Designing a minibinder against a DUF4442 domain-containing protein

The surface covered by the binder was largely hydrophobic: an N-terminal helix rich in leucines and aromatic rings, a second helix, and a neighboring loop and strand. It belonged to a DUF4442 domain-containing protein from a Gammaproteobacteria bacterium. All structures and binding effects here were model predictions, and experiments might show otherwise.

Target sequence: MLPAGATLFSLFLGWYAPYSGTIRARLEALEPGFARVVLRDRRGVRNHLKSIHAIALINLGEIATGLAVLSTLPGNMRGIVLGLNAEYLKKARGKLTASAKFELPAKIDDNTPCQARTDIVDEAGEVVAIIRADWLIGYKKQL

Starting binder, 63 residues: DPLDKLDEDPEYPDVDAQFKAAYRKAKASGDADDLTDDEVIRLYRMAKQVVRNGFGDYAEDAV

The two are predicted to dock like this:
Amino acid sequence: MLPAGATLFSLFLGWYAPYSGTIRARLEALEPGFARVVLRDRRGVRNHLKSIHAIALINLGEIATGLAVLSTLPGNMRGIVLGLNAEYLKKARGKLTASAKFELPAKIDDNTPCQARTDIVDEAGEVVAIIRADWLIGYKKQL
Amino acid sequence: DPLDKLDEDPEYPDVDAQFKAAYRKAKASGDADDLTDDEVIRLYRMAKQVVRNGFGDYAEDAV
């Protein structure tokens, strides 16, 4: 996906998910079952110690894992996030990248739990945080 | 104009309107100049899929 396409989609997502728009994450790649999202280090996302805020990191991970999940679901399925967990491993500074992969479970019924994960990396390639998203997916009600 | 080629869904008119607004903004600033019509349509379908397949977080339905 080209950076220009990422700008268009990022503007759309800032409307659709306005709280998530506040961290100004940029979509770098989006394909069914995969998303890569970038967060820039700026004053608006920093904590009082001048590192990127833990809540901005969990929001970045939520965006990346959520796009990975929702982009792979066929039109007769739906999903909802039930929980987010974060492990913080390193002070987060500079440009951060969250990449998430997701594959559908082998068996899916009305309410199938599943998980998606992203390891958020800094410019040195080191993991600063691990974000896990617990999802519930299932088939839409048919009439 | 790729916006004339979108497979719009009358159940999601706000999605269509906001995607068009985002495209026009990106195009006006030059940030969309390298996108082909097919790429714009593919991005639209992905945006629609993300909206259609999500039903919010649990807090919206719990109360």
């Amino acid at each position: 996906m080209l950076p220009a396409g990422a700008t268009l989609f990022s503007l759309f997502l800032g409307w659709y998910a306005p709280y998530s728009g506040t961290i100004r994450a940029r979509l770098e790649a989006l394909e069914p079952g995969f998303a890569r999202v970038v967060l820039r280090d700026r004053r608006g996302v920093r904590n009082h110690l001048k590192s990127i805020h833990a809540i901005a990191l969990i929001n970045l991970g939520e965006i990346a894992t959520g796009l990975a999940v929702l982009s792979t679901l066929p039109g007769n399925m739906r999903g909802i996030v039930l929980g987010l967990n974060a492990e913080y491993l390193k002070k987060a500074r500079g440009k951060l990248t969250a990449s998430a992969k997701f594959e559908l479970p082998a068996k899916i019924d009305d309410n199938t739990p599943c998980q998606a994960r992203t390891d958020i990396v800094d410019e040195a390639g080191e993991v600063v945080a691990i974000i896990r998203a617990d999802w519930l997916i299932g088939y839409k009600k048919q009439l | 104009d790729p916006l004339d080629k979108l497979d719009e869904d009358p159940e999601y008119p706000d999605v269509d309107a906001q995607f068009k607004a985002a495209y026009r903004k990106a195009k006006a600033s030059g940030d969309a100049d390298d996108l082909t019509d097919d790429e714009v349509i593919r991005l639209y379908r992905m945006a629609k899929q993300v909206v259609r397949n999500g039903f919010g977080d649990y807090a919206e339905d719990a109360v």

The binder met this surface with two helices and adjoining loops. Each trial made substitutions in the parent sequence, meaning the best binder so far, and was compared with it.

Trial 1. Phe19Met with Asn53Gln ranked worse and was dropped. In the first helix, Phe19 had rested against target Leu8 and Phe12; in the second, Asn53 had hydrogen-bonded to the backbone of target Leu70 and Leu73. The variant could not be placed reliably, and either substitution might have been responsible.

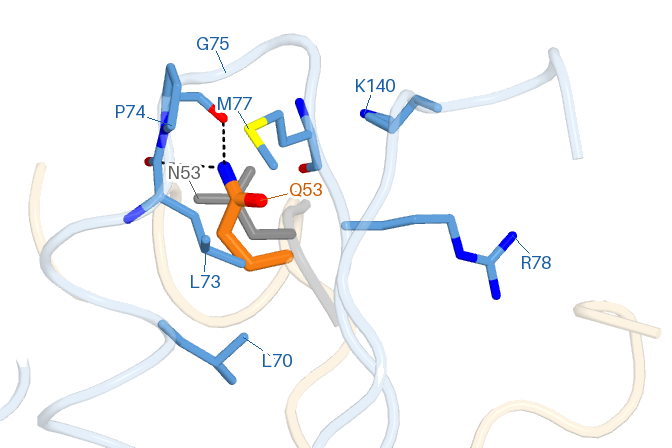
Asn53Gln near target Leu70 and Leu73, with the old side chain gray, the new one orange and target residues blue. These views use one predicted model apiece and draw its polar contacts as dashes; the text goes by what most predictions agree on, which may be fewer bonds.

Trial 2. Leu35Val with Tyr58Leu, both in loops, left the ranking about level, so the parent sequence stayed. The shorter valine only grazed target Ala4 and Gly5, while position 58 moved from target Ile80 and Leu82 to Arg78, Gly79 and Ile80. Binder Arg42 gained a hydrogen bond to the target's Leu30 backbone, so gains and losses may have cancelled.

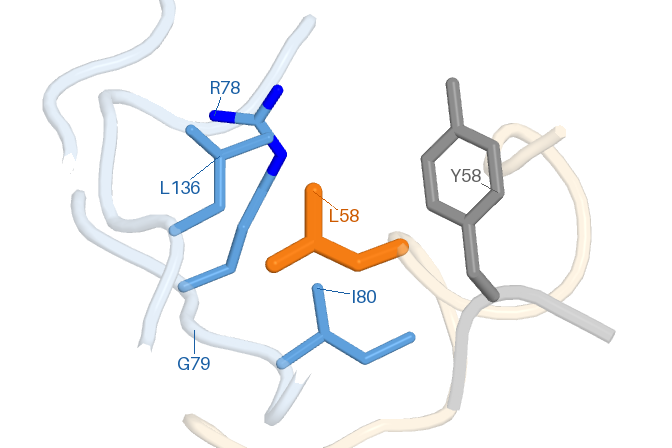
Tyr58Leu near target Arg78, Gly79 and Ile80, with the old binder overlaid on the new pose.

Trial 3. Lys25Met with Ala47Trp was predicted to destabilize the complex and was discarded. Lys25 had lain against target Leu11, and Ala47, in the second helix, against target Phe9 and Phe12. No dependable structure emerged. Tryptophan may have crowded those rings, though its effect was not isolated.

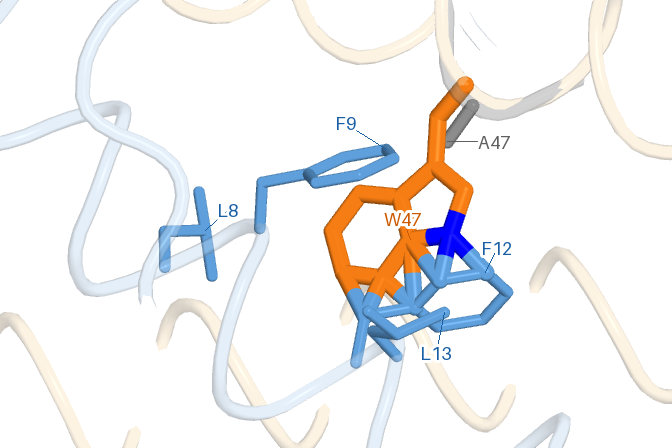
Ala47Trp beside target Phe9 and Phe12.

Trial 4. Gln18Ala with Val50Ile ranked better and became the parent sequence. Ala18 kept target Phe12 and Trp15 and added Tyr16, while Ile50 kept target Leu67 and Leu70. A smaller residue may have let the first helix settle against the rings, and isoleucine may have filled the space between the leucines more fully.

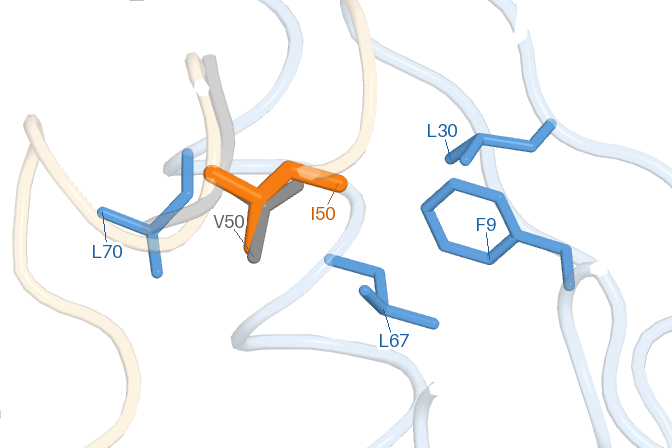
Val50Ile beside target Leu67 and Leu70.

Trial 5. Ala47Phe was predicted to diminish binding and was not kept. The ring touched target Phe9 and Phe12, as alanine had, but binder Val15 and Ala18 lost target Tyr16, and binder Ala21 lost target Trp15. Extra bulk here probably disturbed the seating of the first helix.

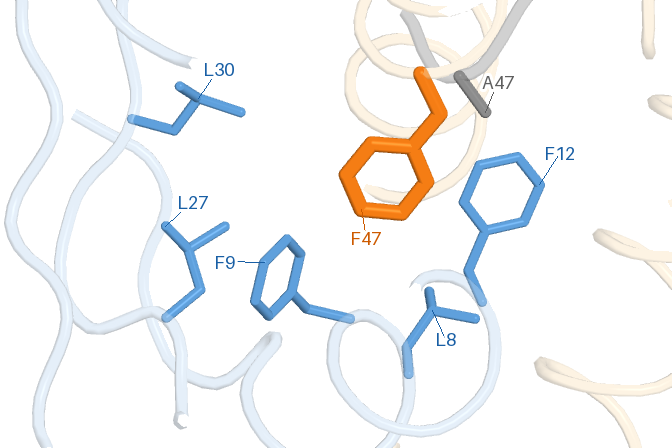
Ala47Phe beside target Phe9 and Phe12.

Trial 6. Gln49His with Arg52Trp, both in the second helix, ranked below the parent sequence. Histidine retained hydrogen bonds to the backbone of target Leu70 and Leu73 but not Ser71, and tryptophan leaned on target Lys140, which arginine had only brushed. Binder Asn53 lost its bonds to the same leucines, possibly outweighing the new contact.

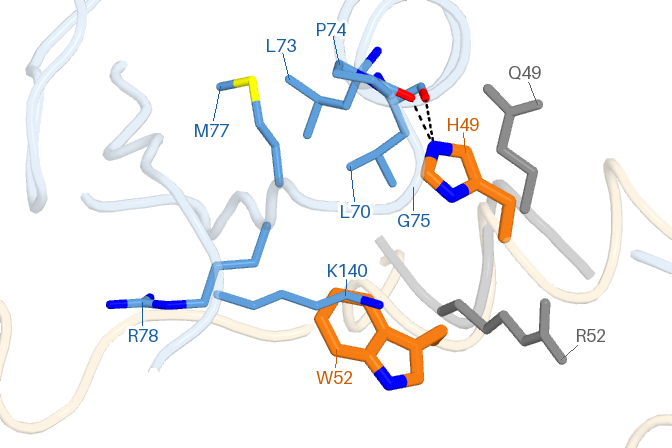
Gln49His and Arg52Trp near target Leu70, Leu73 and Lys140.

Trial 7. Ala26Gly with Ala47Ile was predicted to destabilize the complex, and the parent sequence stood. Position 26 remained marginal to target Leu11. Ile47 still met target Phe9 and Phe12, but binder Met46 lost Phe9. Crowding at 47 was plausible again, although glycine could also have loosened the first helix.

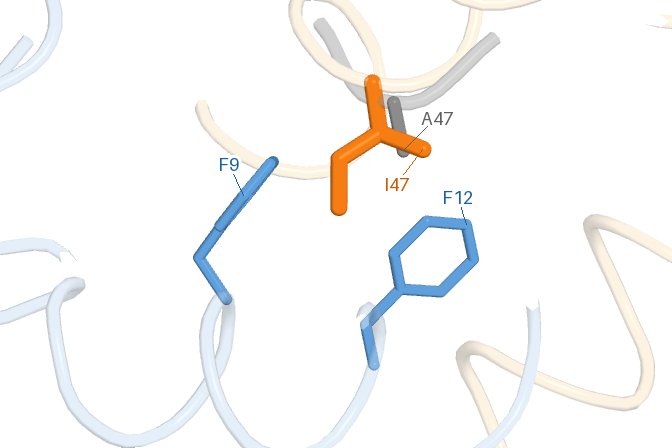
Ala47Ile beside target Phe9 and Phe12.

Trial 8. Glu39Met ranked worse and was set aside. Both side chains, in the second helix, scarcely reached target Leu2. The binder shifted: its Met46 gained target Leu67, Leu70 and Ser71, while its Ala21 lost target Trp15 and its Ala47 lost target Phe9. Local contacts did not explain the shift.

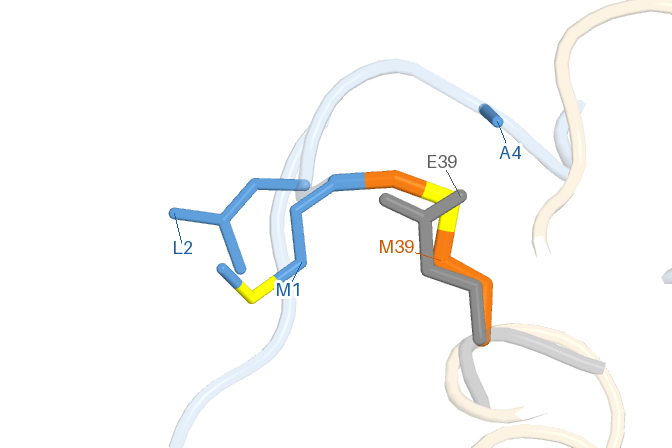
Glu39Met near target Leu2 and Ala4, with the old binder overlaid on the new pose.

Trial 9. Val15Tyr ranked far worse and was rejected. Valine, in the first helix, had nestled against target Phe12 and Tyr16; with tyrosine, the binder's placement became uncertain. There was probably no room for another ring.

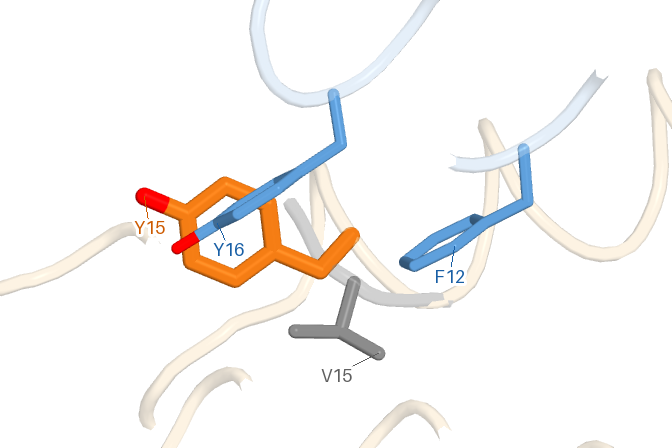
Val15Tyr beside target Phe12 and Tyr16.

Trial 10. Lys25Val with Leu35Phe was predicted to diminish binding sharply and went no further. Lys25 had contacted target Leu11, and Leu35 target Ala4. Valine favors helices less than lysine does, and phenylalanine needs more room than leucine, but no trustworthy structure was available to test either explanation.

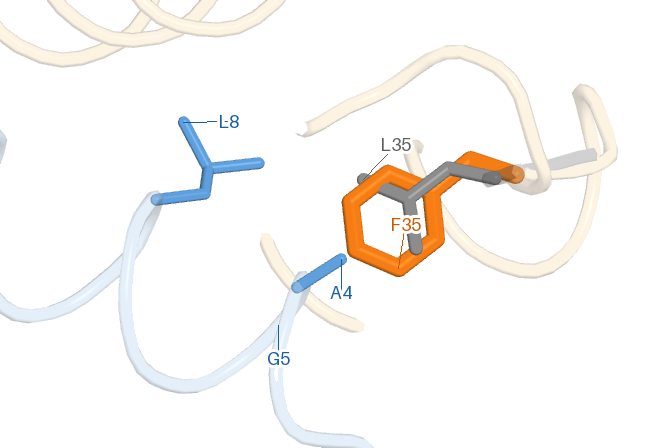
Leu35Phe near target Ala4, Gly5 and Leu8.

Trial 11. Phe19Leu ranked far below the parent sequence. Phenylalanine had spanned target Leu8 and Phe12, and the leucine variant had no well-defined fit. Together with the methionine variant in trial 1, this suggested that the site needed a broad, flat ring as well as hydrophobicity.

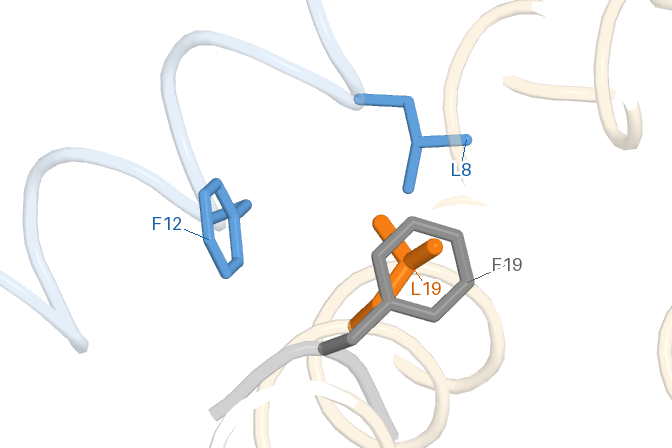
Phe19Leu beside target Leu8 and Phe12.

Trial 12. Ala18Gln with Arg42Lys was predicted to destabilize the complex and was not retained. Restoring glutamine cost position 18 its contact with target Tyr16 and undid other first-helix contacts gained in trial 4. Neither residue at 42 touched the target consistently, making glutamine the likelier cause.

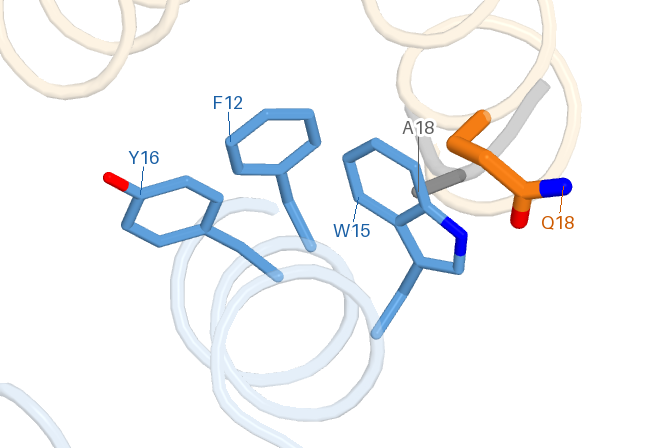
Ala18Gln beside target Phe12, Trp15 and Tyr16.

Trial 13. Val15Ala was predicted to boost binding and was carried forward. Alanine kept target Tyr16 but gave up target Phe12, so added contact was not the explanation. Given the tyrosine result, a small side chain probably suited this tight spot, and alanine also favors helices more than valine does.

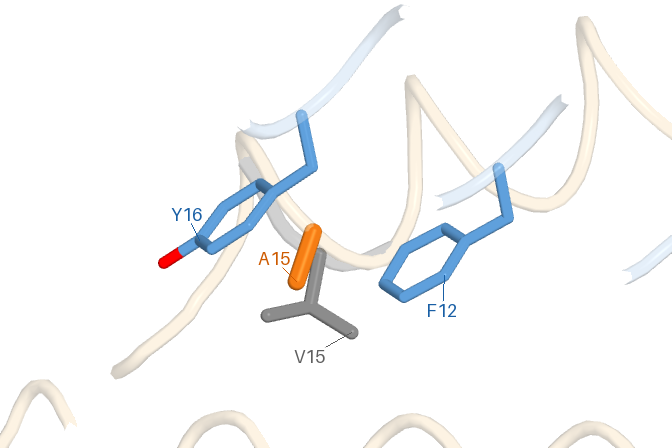
Val15Ala beside target Phe12 and Tyr16.

Trial 14. Ala21Glu with Tyr23Phe ranked worse, leaving the parent sequence unchanged. These first-helix positions still met target Trp15 and Leu8, respectively, but binder Ala22 lost Trp15, and binder Lys25 lost both Trp15 and target Leu11. A larger, charged residue may have fitted poorly against the tryptophan, though the missing hydroxyl at 23 could also have mattered.

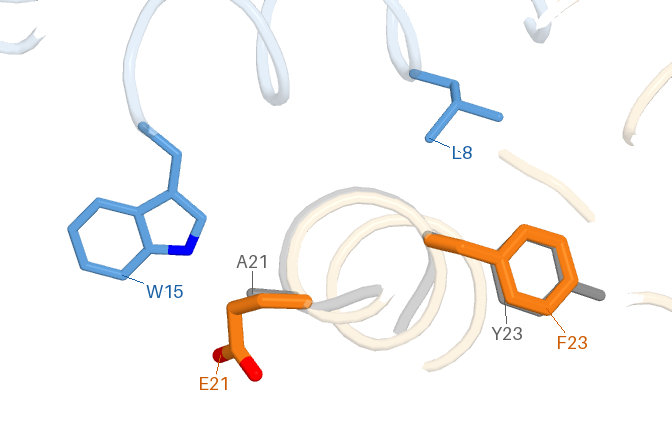
Ala21Glu and Tyr23Phe beside target Trp15 and Leu8.

Trial 15. Asn53Arg was predicted to stabilize the complex and entered the parent sequence. Arginine preserved asparagine's contacts with target Leu73 and Gly79, and added nonpolar contact and a hydrogen bond to the backbone of target Leu70. Binder Asp57 also gained a main-chain bond to target Val81. Arginine's long stem and hydrogen-donating tip probably suited the exposed backbone at this helix end.

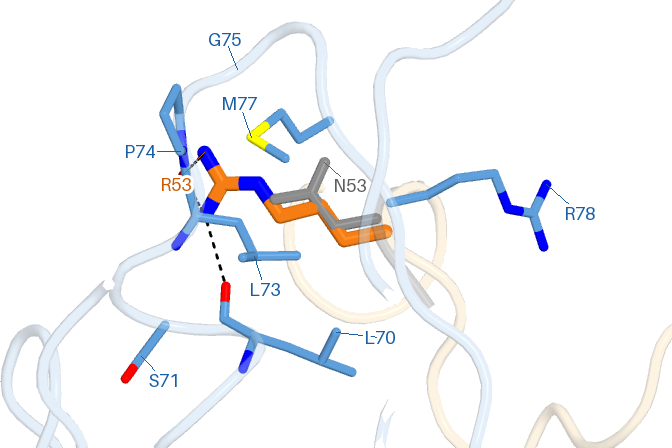
Asn53Arg near target Leu70, Leu73 and Gly79.

Trial 16. Asp7Pro with Leu43Val ranked better, and both were kept. Position 7, in a loop, had no lasting target contact before or after. In the second helix, Val43 reached target Leu8 and Phe9 as well as leucine's partner, Gly5. The compact valine may have allowed a closer approach, while proline may have stiffened its loop.

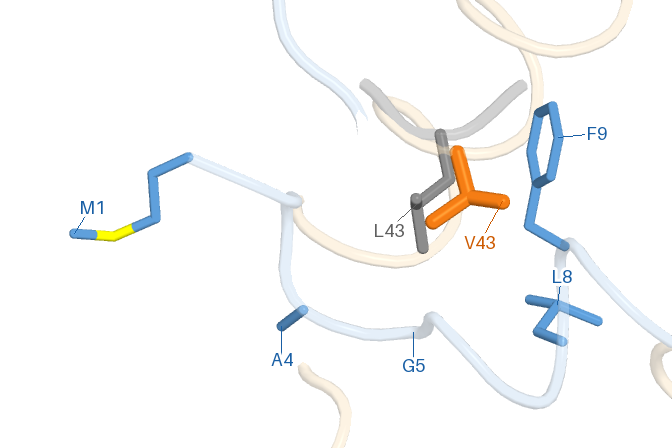
Leu43Val beside target Gly5, Leu8 and Phe9.

Trial 17. Asp57Ser was predicted to diminish binding and was abandoned. This loop aspartate had formed a salt bridge with target Arg78, touched target Ile80 and bonded to the main chain of target Val81. Serine held none of these, and binder Tyr58 and Ala59 also lost Val81. The charge pair had probably anchored the loop along the strand.

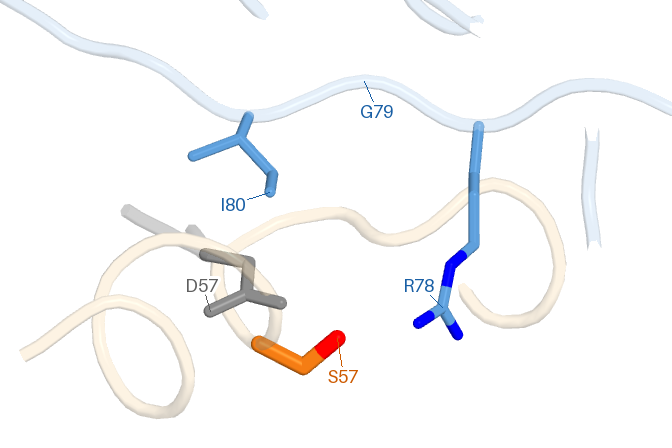
Asp57Ser near target Arg78 and Ile80.

Trial 18. Tyr12Phe with Lys25Gln ranked better and was adopted. In its loop, binder position 12 lost a hydrogen bond to target Arg78 and only skimmed target Tyr16. Gln25 kept target Leu11 and added a hydrogen bond to target Trp15. An amide can accept a bond from the indole NH, which lysine cannot, but the two substitutions were not tested separately.

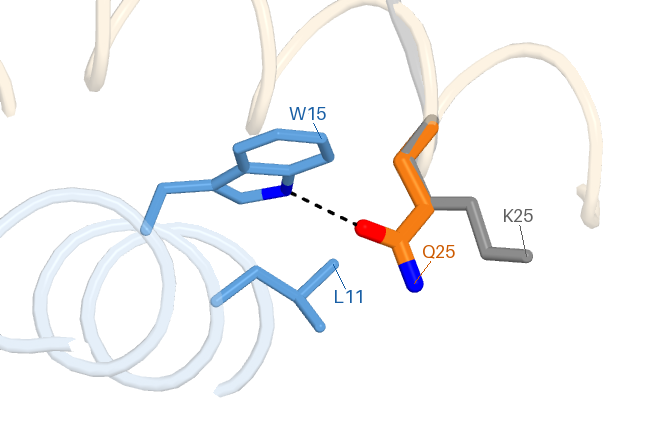
Lys25Gln beside target Leu11 and Trp15.

The best design came from trial 18. It carried Asp7Pro, Tyr12Phe, Val15Ala, Gln18Ala, Lys25Gln, Leu43Val, Val50Ile and Asn53Arg, ranked far better than the start, and had a confidently predicted interface.

Final binder: DPLDKLPEDPEFPDADAAFKAAYRQAKASGDADDLTDDEVIRVYRMAKQIVRRGFGDYAEDAV

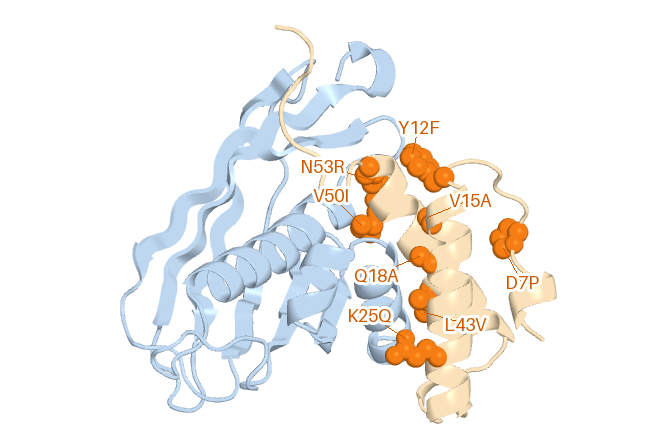
The whole final complex, with the target pale blue, the binder pale orange and side chains that differ from the start as orange spheres.

Against the target's Phe9, Phe12, Trp15 and Tyr16, the predictions favored small binder residues: alanine at 15 and 47 and, on evidence from paired substitutions, at 18 and 21. Position 19 was the exception, where phenylalanine was preferred against target Leu8 and Phe12. Branched hydrophobic residues at 43 and 50 and glutamine at 25 belonged to improved designs, though none was tested alone.

On the other side of the site, the predictions favored polar anchors: binder Arg53 for the backbone of target Leu70 and Leu73, and binder Asp57 for target Arg78, with main-chain bonds to target Gly79 and Val81. They argued against adding bulk at 15 or 47, giving up the ring at 19, removing the charge at 57, or replacing peripheral Glu39 with methionine.